Scientist: The target is an HPt domain-containing protein from Pseudomonadota: MDEILVDWDEFRATRTQLGAAFVRILGYFREDGTKSVAAIEEAMRARDPRGLVMPAHTLKSEARQFGGEKLGALAEDIEMFARHCVESQTSPDEYLPRVVALRPLFEQTLAALEREANPLVQRRPATFGRAVGY

The starting binder is a nanobody, numbered sequentially along its chain: QVQLQESGGGLVQPGGSLRLSCAASGRISGIDTSSWFRQAPGKEREFVATADSLGGVTFYADSVQGRFTVSRDNAKNTVYLQMNSLKPEDTAVYYCAIDDLSSRRELYRYWGQGTQVTVSS

Here is the predicted structure of the unmutated complex.
């Protein structure tokens, strides 16, 4: 079963919950997600399954906060596989193809989220602020 | 339905080069990952190289790092494996495979039939 790219009901629920802070927190997801993807790639180049766990876990949770279901599922699968490799002391090489797909999927997901958040192209603009700069 | 066909294999002397091609017939919607695997007689199939759909992220097996380069030509729907400084240990059937992310459990949906590479004097 294929996950959808974005669950827009979840996206809208998060936008309502965050109110004026929504756009700012989406901007922090861009920054944090970029770092998580790079950390996953670095850990995989080092064949370090322990190094995959936390960035994959973080990316999973943050993606799902915005309704990024396919990205969240891929990050979850990387996390679960990495935990297995640590426990079994096995090479993570089997998951190289999924790690390679992570960056383009992150970029596709983020572009979709940011397009929907951008009031310039919408008929009913969403009002946003920044939360993290408190 | 996507079908993959490898080409470019053959007999080559040690130190030589070959370029393998993997042509895909049909379209894969969305993001995919293209990979090369190889299998020598009596051995398990092993990973060789992989690239994302944009060709920006690549990974290589340690045994081929620095000698092999994977690339994509999306206009031709083709993936390449440039193999330089070939060694007898590189002798194998080479397979291309594509993972279209359609299944969380099955990593590769599409496989070619393979092309033989033989490195011998």
């Amino acid at each position: 079963m294929d996950e959808i790219l974005v669950d827009w009901d979840e996206f809208r629920a998060t936008r309502t919950q965050l109110g004026a802070a929504f756009v700012r927190i989406l901007g922090y997801f861009r920054e944090d997600g970029t770092k998580s993807v790079a950390a996953i790639e670095e850990a995989m180049r080092a064949r370090d399954p322990r190094g995959l766990v936390m960035p994959a876990h973080t990316l999973k949770s943050e993606a799902r906060q915005f309704g990024g279901e396919k990205l969240g599922a891929l990050a979850e699968d990387i996390e679960m596989f990495a935990r297995h490799c640590v426990e079994s002391q096995t090479s993570p090489d089997e998951y190289l193809p999924r790690v390679v797909a992570l960056r383009p999927l992150f970029e596709q997901t983020l572009a979709a989220l940011e397009r929907e958040a951008n009031p310039l192209v919408q008929r009913r603009p969403a009002t946003f602020g920044r939360a993290v700069g408190y | 339905q996507v079908q993959l066909q490898e080409s470019g294999g053959g007999l080559v002397q040690p130190g030589g080069s070959l370029r393998l091609s993997c042509a895909a017939s049909g379209r894969i919607s969305g993001i995919d990952t293209s990979s090369w695997f190889r299998q020598a007689p009596g051995k398990e199939r092993e990973f060789v190289a992989t690239a994302d759909s944009l060709g920006g992220v690549t990974f290589y097996a340690d045994s081929v790092q620095g000698r092999f380069t994977v690339s994509r030509d999306n206009a031709k729907n083709t993936v390449y494996l440039q193999m330089n400084s070939l060694k007898p240990e590189d002798t194998a059937v080479y397979y291309c495979a594509i993972d279209d992310l359609s299944s969380r459990r099955e990593l590769y949906r599409y496989w070619g039939q393979g092309t033989q590479v033989t490195v011998s004097s």

How does it sit?

Colleague: All structures and outcomes here are computed predictions, not measurements. The binder covers a helical stretch of the target around Pro97, Arg98, Val100 and Pro104. In its CDR3 loop, Asp99 forms a salt bridge with target Arg98, and Arg104 pairs with target Glu3, Glu76 and Asp77.

Scientist: Do Arg104Glu and Leu107Trp, both in CDR3, improve predicted binding?

Colleague: No, they make it worse, and no reliable pose emerges. Glutamate would face the target acids that arginine paired with, and tryptophan may crowd target Glu94, Tyr95 and Arg98. Either could be responsible.

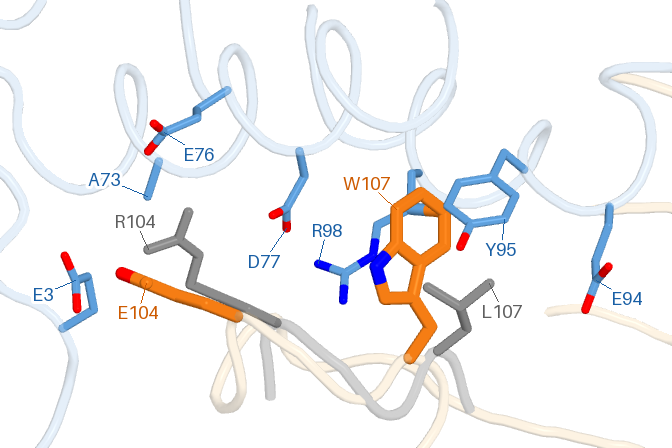
Arg104Glu and Leu107Trp, old side chains gray and new ones orange, with target residues including Asp77 and Tyr95 in blue. Dashes in these pictures mark polar contacts in a single prediction; the description keeps to bonds found in a majority of the models.

Scientist: Do Thr33Asp in CDR1 and Glu106Lys in CDR3 disrupt the modelled association?

Colleague: Yes, severely, leaving the placement uncertain. Thr33 lay against target Pro97 and Val100, where burying a charge is probably costly. But Glu106, which made a backbone hydrogen bond to target Arg98, also changes, so the blame is unresolved.

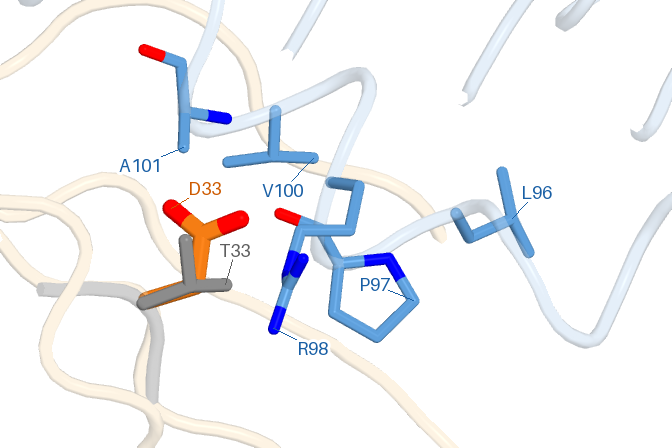
Thr33Asp laid onto the earlier pose, near target Pro97 and Val100.

Scientist: Claim: the Thr33Val variant and the running best, still the starting design, bind about equally. True or false?

Colleague: False; the variant is predicted to bind better and becomes the running best. Valine gives up threonine's hydrogen bond to the backbone of target Pro97, but keeps touching Pro97 and Val100 and adds Ala101. Swapping a hydroxyl for a methyl seems to suit this nonpolar patch.

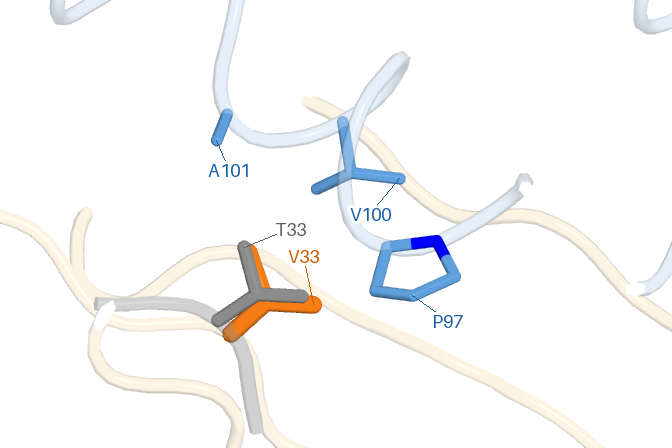
Thr33Val with target Pro97, Val100 and Ala101.

Scientist: Do Ile31Val in CDR1 and Thr50Ser in CDR2 help or hurt?

Colleague: They hurt badly in the prediction. Ile31 spanned target Ala101, Pro104 and Leu105, whereas the shorter valine reaches only Pro104. Ser50 rests on target Val100, but the binder shifts and loses its salt bridge to target Arg98. Trimming these side chains may loosen the fit.

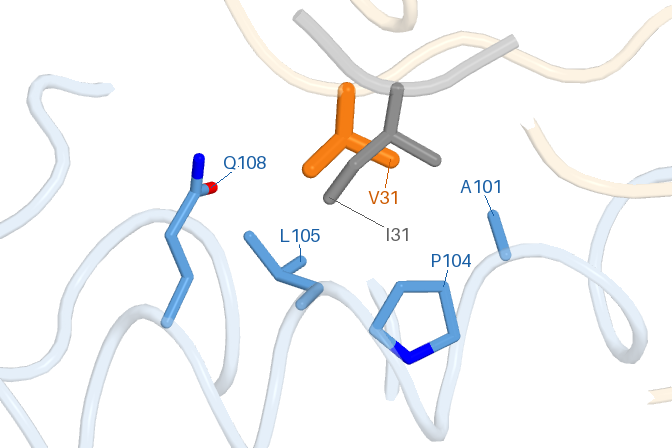
Ile31Val with target Ala101, Pro104 and Leu105.

Scientist: With Ile31Thr and, in CDR2, Leu54Asn, is affinity lost or gained?

Colleague: Much predicted affinity is lost. Thr31 retains only target Leu105, and Asn54 loses leucine's faint touch on target Pro104. Both edits put polar groups beside a hydrophobic surface, a plausible cost.

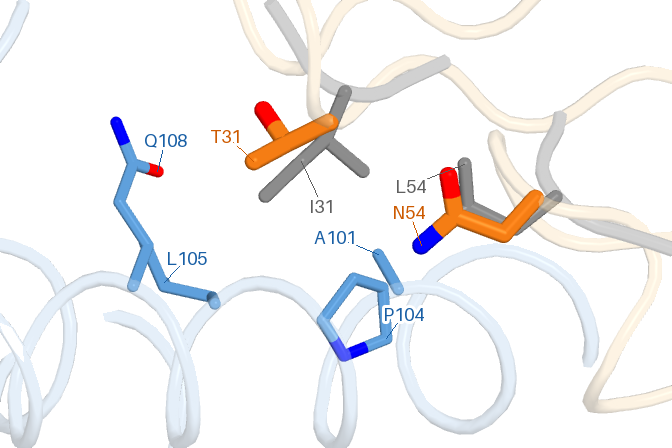
Ile31Thr and Leu54Asn near target Pro104 and Leu105.

Scientist: Does Tyr108Ile, in CDR3, improve binding?

Colleague: No, predicted binding is far worse. The tyrosine ring lay against target Pro97, which isoleucine no longer holds. The pose moves, and binder Ser103 loses its backbone hydrogen bond to target Arg98. The ring may have been bracing the loop.

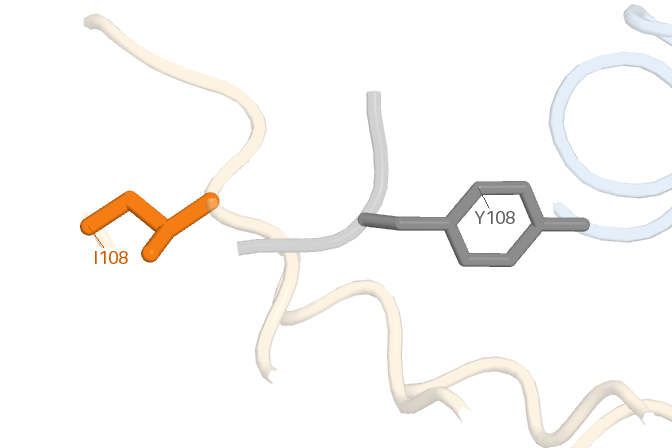
Tyr108Ile, with the old binder laid onto the new pose and no target residue close enough to draw.

Scientist: Do Asp32Asn in CDR1 and Leu54Ile disrupt association?

Colleague: No, modelled association is promoted, and both carry forward. Ile54 settles against target Pro104, which leucine only grazed, perhaps because branching nearer the backbone fits better. Neither residue at 32 makes a lasting contact, though removing its charge could matter indirectly.

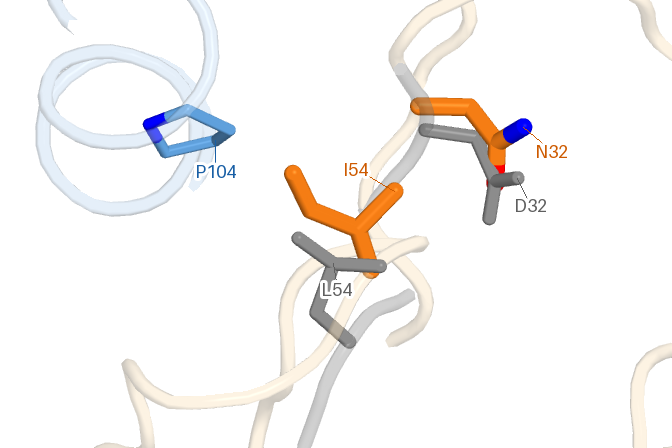
Leu54Ile and Asp32Asn, with target Pro104.

Scientist: Claim: a variant with Ile54Leu, Val57Arg and Ser103Ile binds about as well as the running best. True or false?

Colleague: False; it is predicted to bind far worse, with no dependable pose. Val57 touched target Val100 and Arg103, so arginine there might meet repulsion. The edits also undo the isoleucine against target Pro104 and add bulk where binder Ser103 bonded to target Arg98. Their effects can't be separated.

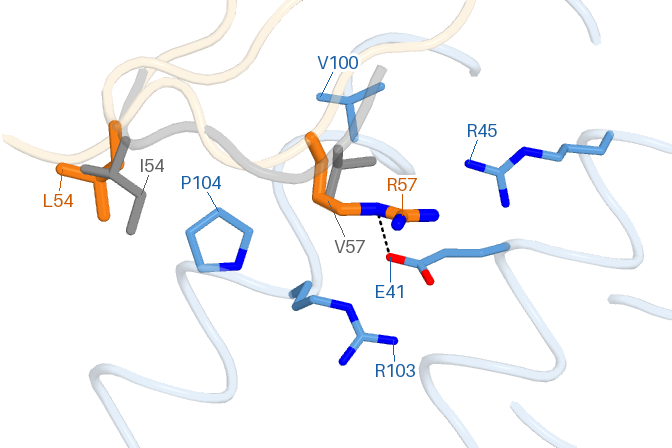
Val57Arg and Ile54Leu near target Val100, Arg103 and Pro104.

Scientist: Do Val33Pro and Ile54Leu help or hurt?

Colleague: They hurt the predicted binding greatly. Pro33 keeps target Val100 and Ala101 but loses Pro97, while Leu54 lets go of target Pro104. Proline's rigid backbone may also distort CDR1.

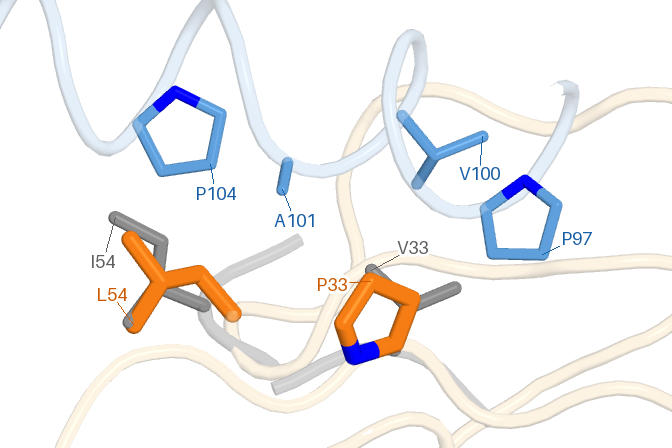
Val33Pro and Ile54Leu with target Pro97, Val100, Ala101 and Pro104.

Scientist: Does the variant with Ser102Val and Tyr108Gln, both in CDR3, lose or gain affinity?

Colleague: It loses a great deal, by prediction. Position 102 drops its backbone hydrogen bond with target Met1, glutamine fails to hold target Pro97, and the salt bridge to target Arg98 disappears. That fits a need for the ring at 108 in this pose, though valine may contribute.

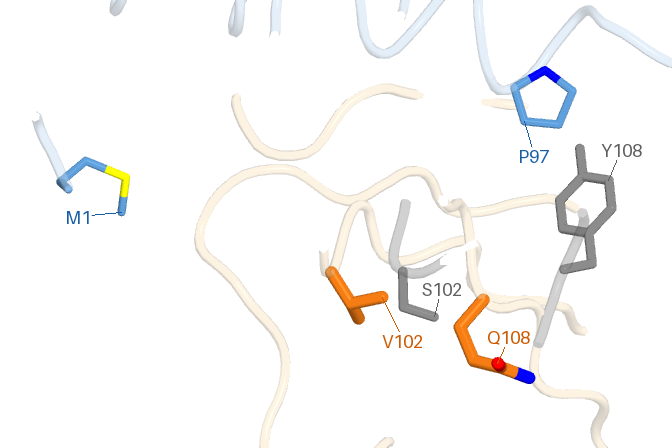
Ser102Val and Tyr108Gln with target Met1 and Pro97.

Scientist: Do Thr58Glu and Phe59Trp in CDR2, plus Leu107Tyr, improve binding?

Colleague: No, predicted binding is worse. Glu58 loses a backbone hydrogen bond to target Arg45, and Tyr107 misses target Glu94 and Pro97, which leucine touched. Trp59 meets the same target residues as phenylalanine, so the bigger rings appear to add little.

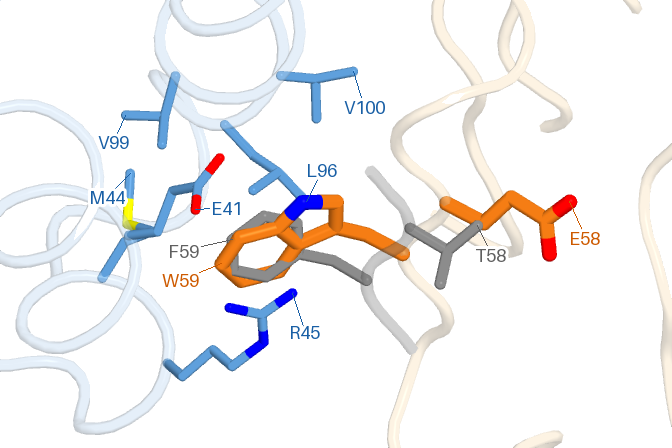
Phe59Trp and Thr58Glu near target Met44, Arg45, Leu96 and Val100.

Scientist: Do Asp52Thr in CDR2, with Leu101Phe and Glu106Lys in CDR3, disrupt association?

Colleague: No, predicted association is promoted, giving a new running best. Thr52 removes a charge beside target Val100 and trades target Pro104 for Ala101. Phe101 loses a backbone bond to target Met1 but reaches Leu74, while position 106 only brushes target Arg98 either way. The binder shifts, bringing its Ile31 against target Glu3 and Lys70. Better nonpolar packing is plausible, but no edit is isolated.

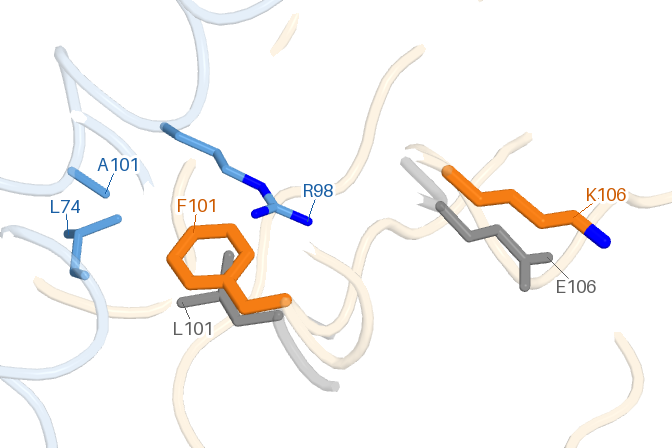
Leu101Phe and Glu106Lys, the old binder laid onto the new pose, with target Leu74, Arg98 and Ala101.

Scientist: Claim: the Asp99Ala and Phe101Arg variant matches the running best. True or false?

Colleague: False; its computed binding is far worse, and its position is uncertain. Alanine cannot form the salt bridge with target Arg98, and arginine puts a positive charge where phenylalanine lay against that residue. Attraction may turn into repulsion.

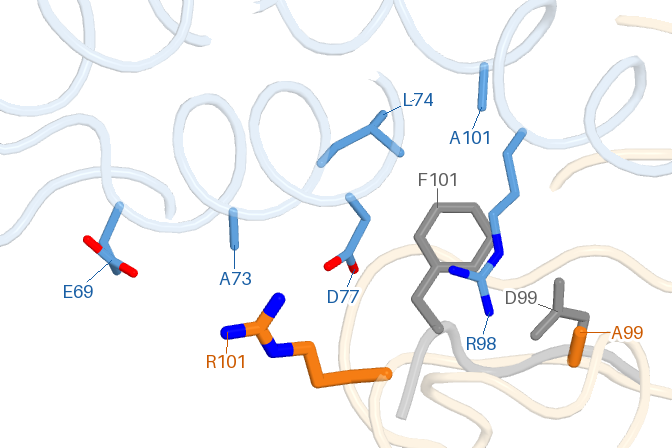
Phe101Arg and Asp99Ala laid onto the earlier pose, near target Leu74, Asp77 and Arg98.

Scientist: Do Phe59Leu and Arg104Tyr help or hurt?

Colleague: They help in the prediction, and both are kept. Leu59 preserves contact with target Leu96, Pro97 and Val100. Tyr104 gives up the salt bridge to target Asp77, but still touches Asp77 and Met80, keeps a backbone hydrogen bond to target Tyr95, and adds Phe81. Aromatic packing may compensate for the lost charge, though leucine could share the credit.

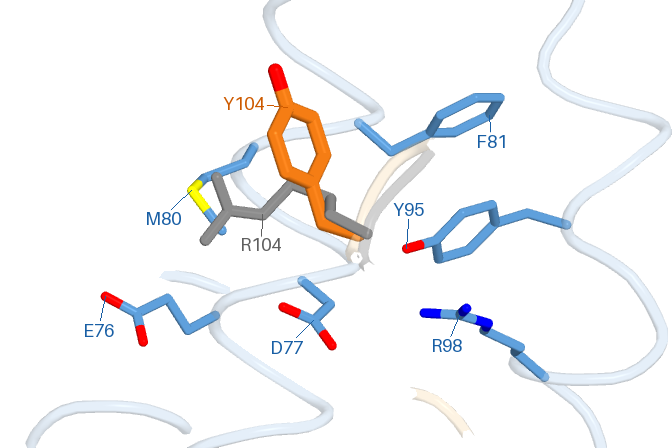
Arg104Tyr with target Asp77, Met80, Phe81 and Tyr95.

Scientist: Is affinity lost or gained with Asp99Gln and Tyr104Ser?

Colleague: Predicted affinity falls steeply, and no convincing pose remains. Glutamine lacks the charge that paired with target Arg98, and serine is probably too small to cover target Met80 and Phe81. Either loss might suffice.

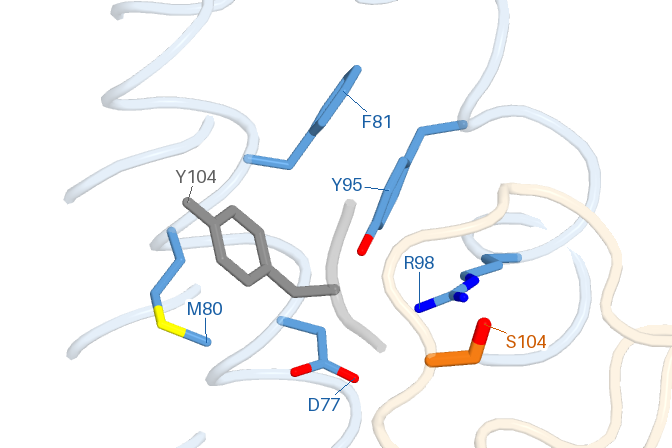
Tyr104Ser laid onto the earlier pose, near target Asp77, Met80 and Phe81.

Scientist: Do Ile31Glu, Ser103Gln and Leu107Phe improve binding?

Colleague: No, modelled binding is far worse. Gln103 and Phe107 keep their predecessors' contacts. Glu31 leaves target Glu3 and Lys70 and sits against Ala101 and Leu105, while CDR2 loses some packing. An acid on that nonpolar surface is a likely, but unproven, cause.

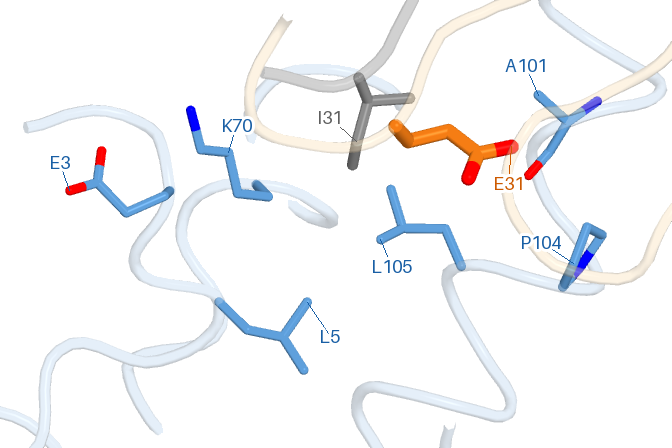
Ile31Glu near target Glu3, Lys70, Ala101 and Leu105.

Scientist: Do Leu59Val and Ser102Asn disrupt association?

Colleague: No, predicted association is essentially unaffected, and the running best stays. Val59 loses target Pro97 but keeps Leu96 and Val100, which seems sufficient. Position 102 only skims target Arg98 with either side chain.

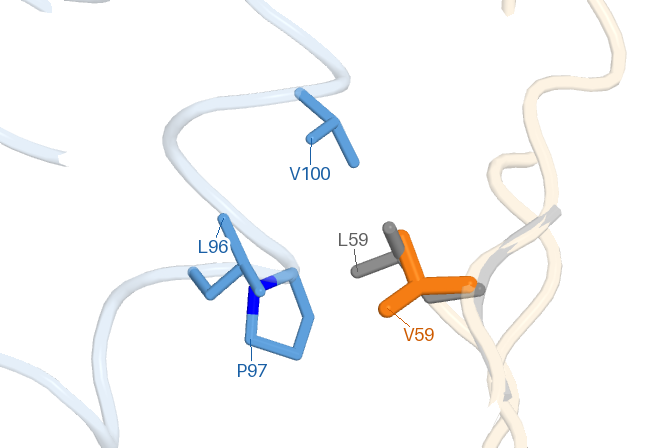
Leu59Val with target Leu96, Pro97 and Val100.

Scientist: Claim: the Phe101Leu and Lys106Glu variant and the running best bind about equally. True or false?

Colleague: True, about equally in the prediction, so neither edit is adopted. Leu101 loses target Leu74 but stays on Arg98, and position 106 remains marginal. Since undoing both changes little, Asp52Thr may have driven their shared round, although the design has changed since.

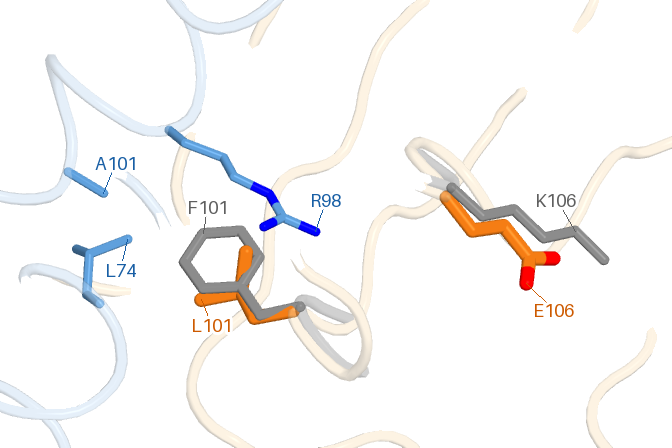
Phe101Leu and Lys106Glu with target Leu74, Arg98 and Ala101.

Scientist: Which design is best overall?

Colleague: The one carrying Asp32Asn, Thr33Val, Asp52Thr, Leu54Ile, Phe59Leu, Leu101Phe, Arg104Tyr and Glu106Lys. It is predicted to bind far better than the start, with a confidently modelled interface.

Its sequence is: QVQLQESGGGLVQPGGSLRLSCAASGRISGINVSSWFRQAPGKEREFVATATSIGGVTLYADSVQGRFTVSRDNAKNTVYLQMNSLKPEDTAVYYCAIDDFSSYRKLYRYWGQGTQVTVSS

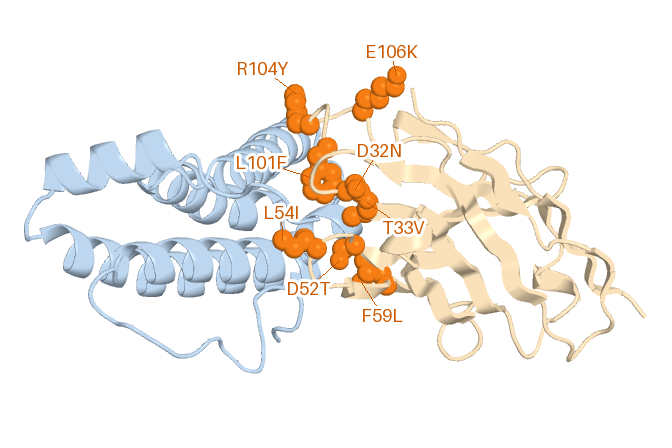
The final complex, target pale blue and binder pale orange, with side chains that differ from the start as orange spheres.

Scientist: What does this target want from a binder?

Colleague: The predictions favor nonpolar cover for the target's Leu96, Pro97, Val100, Ala101, Pro104 and Leu105. The binder supplies it with Ile31, Val33, Ile54, Val57 and a hydrophobic residue at 59, alongside uncharged Thr52. In CDR3 they favor Asp99 paired with target Arg98, leucine or phenylalanine at 101, Tyr104 against target Met80 and Phe81, and Leu107 beside target Tyr95. Tyr108 is worth keeping, since replacing it alone was costly in the earlier pose. Binder position 106 tolerates either charge.

The predictions disfavor smaller or polar residues at binder position 31, aspartate or proline at 33, arginine at 57 or 101, loss of the acid at 99, and glutamate or serine at 104. Those warnings all come from combined edits, so they are less certain than the preference for valine over threonine at 33.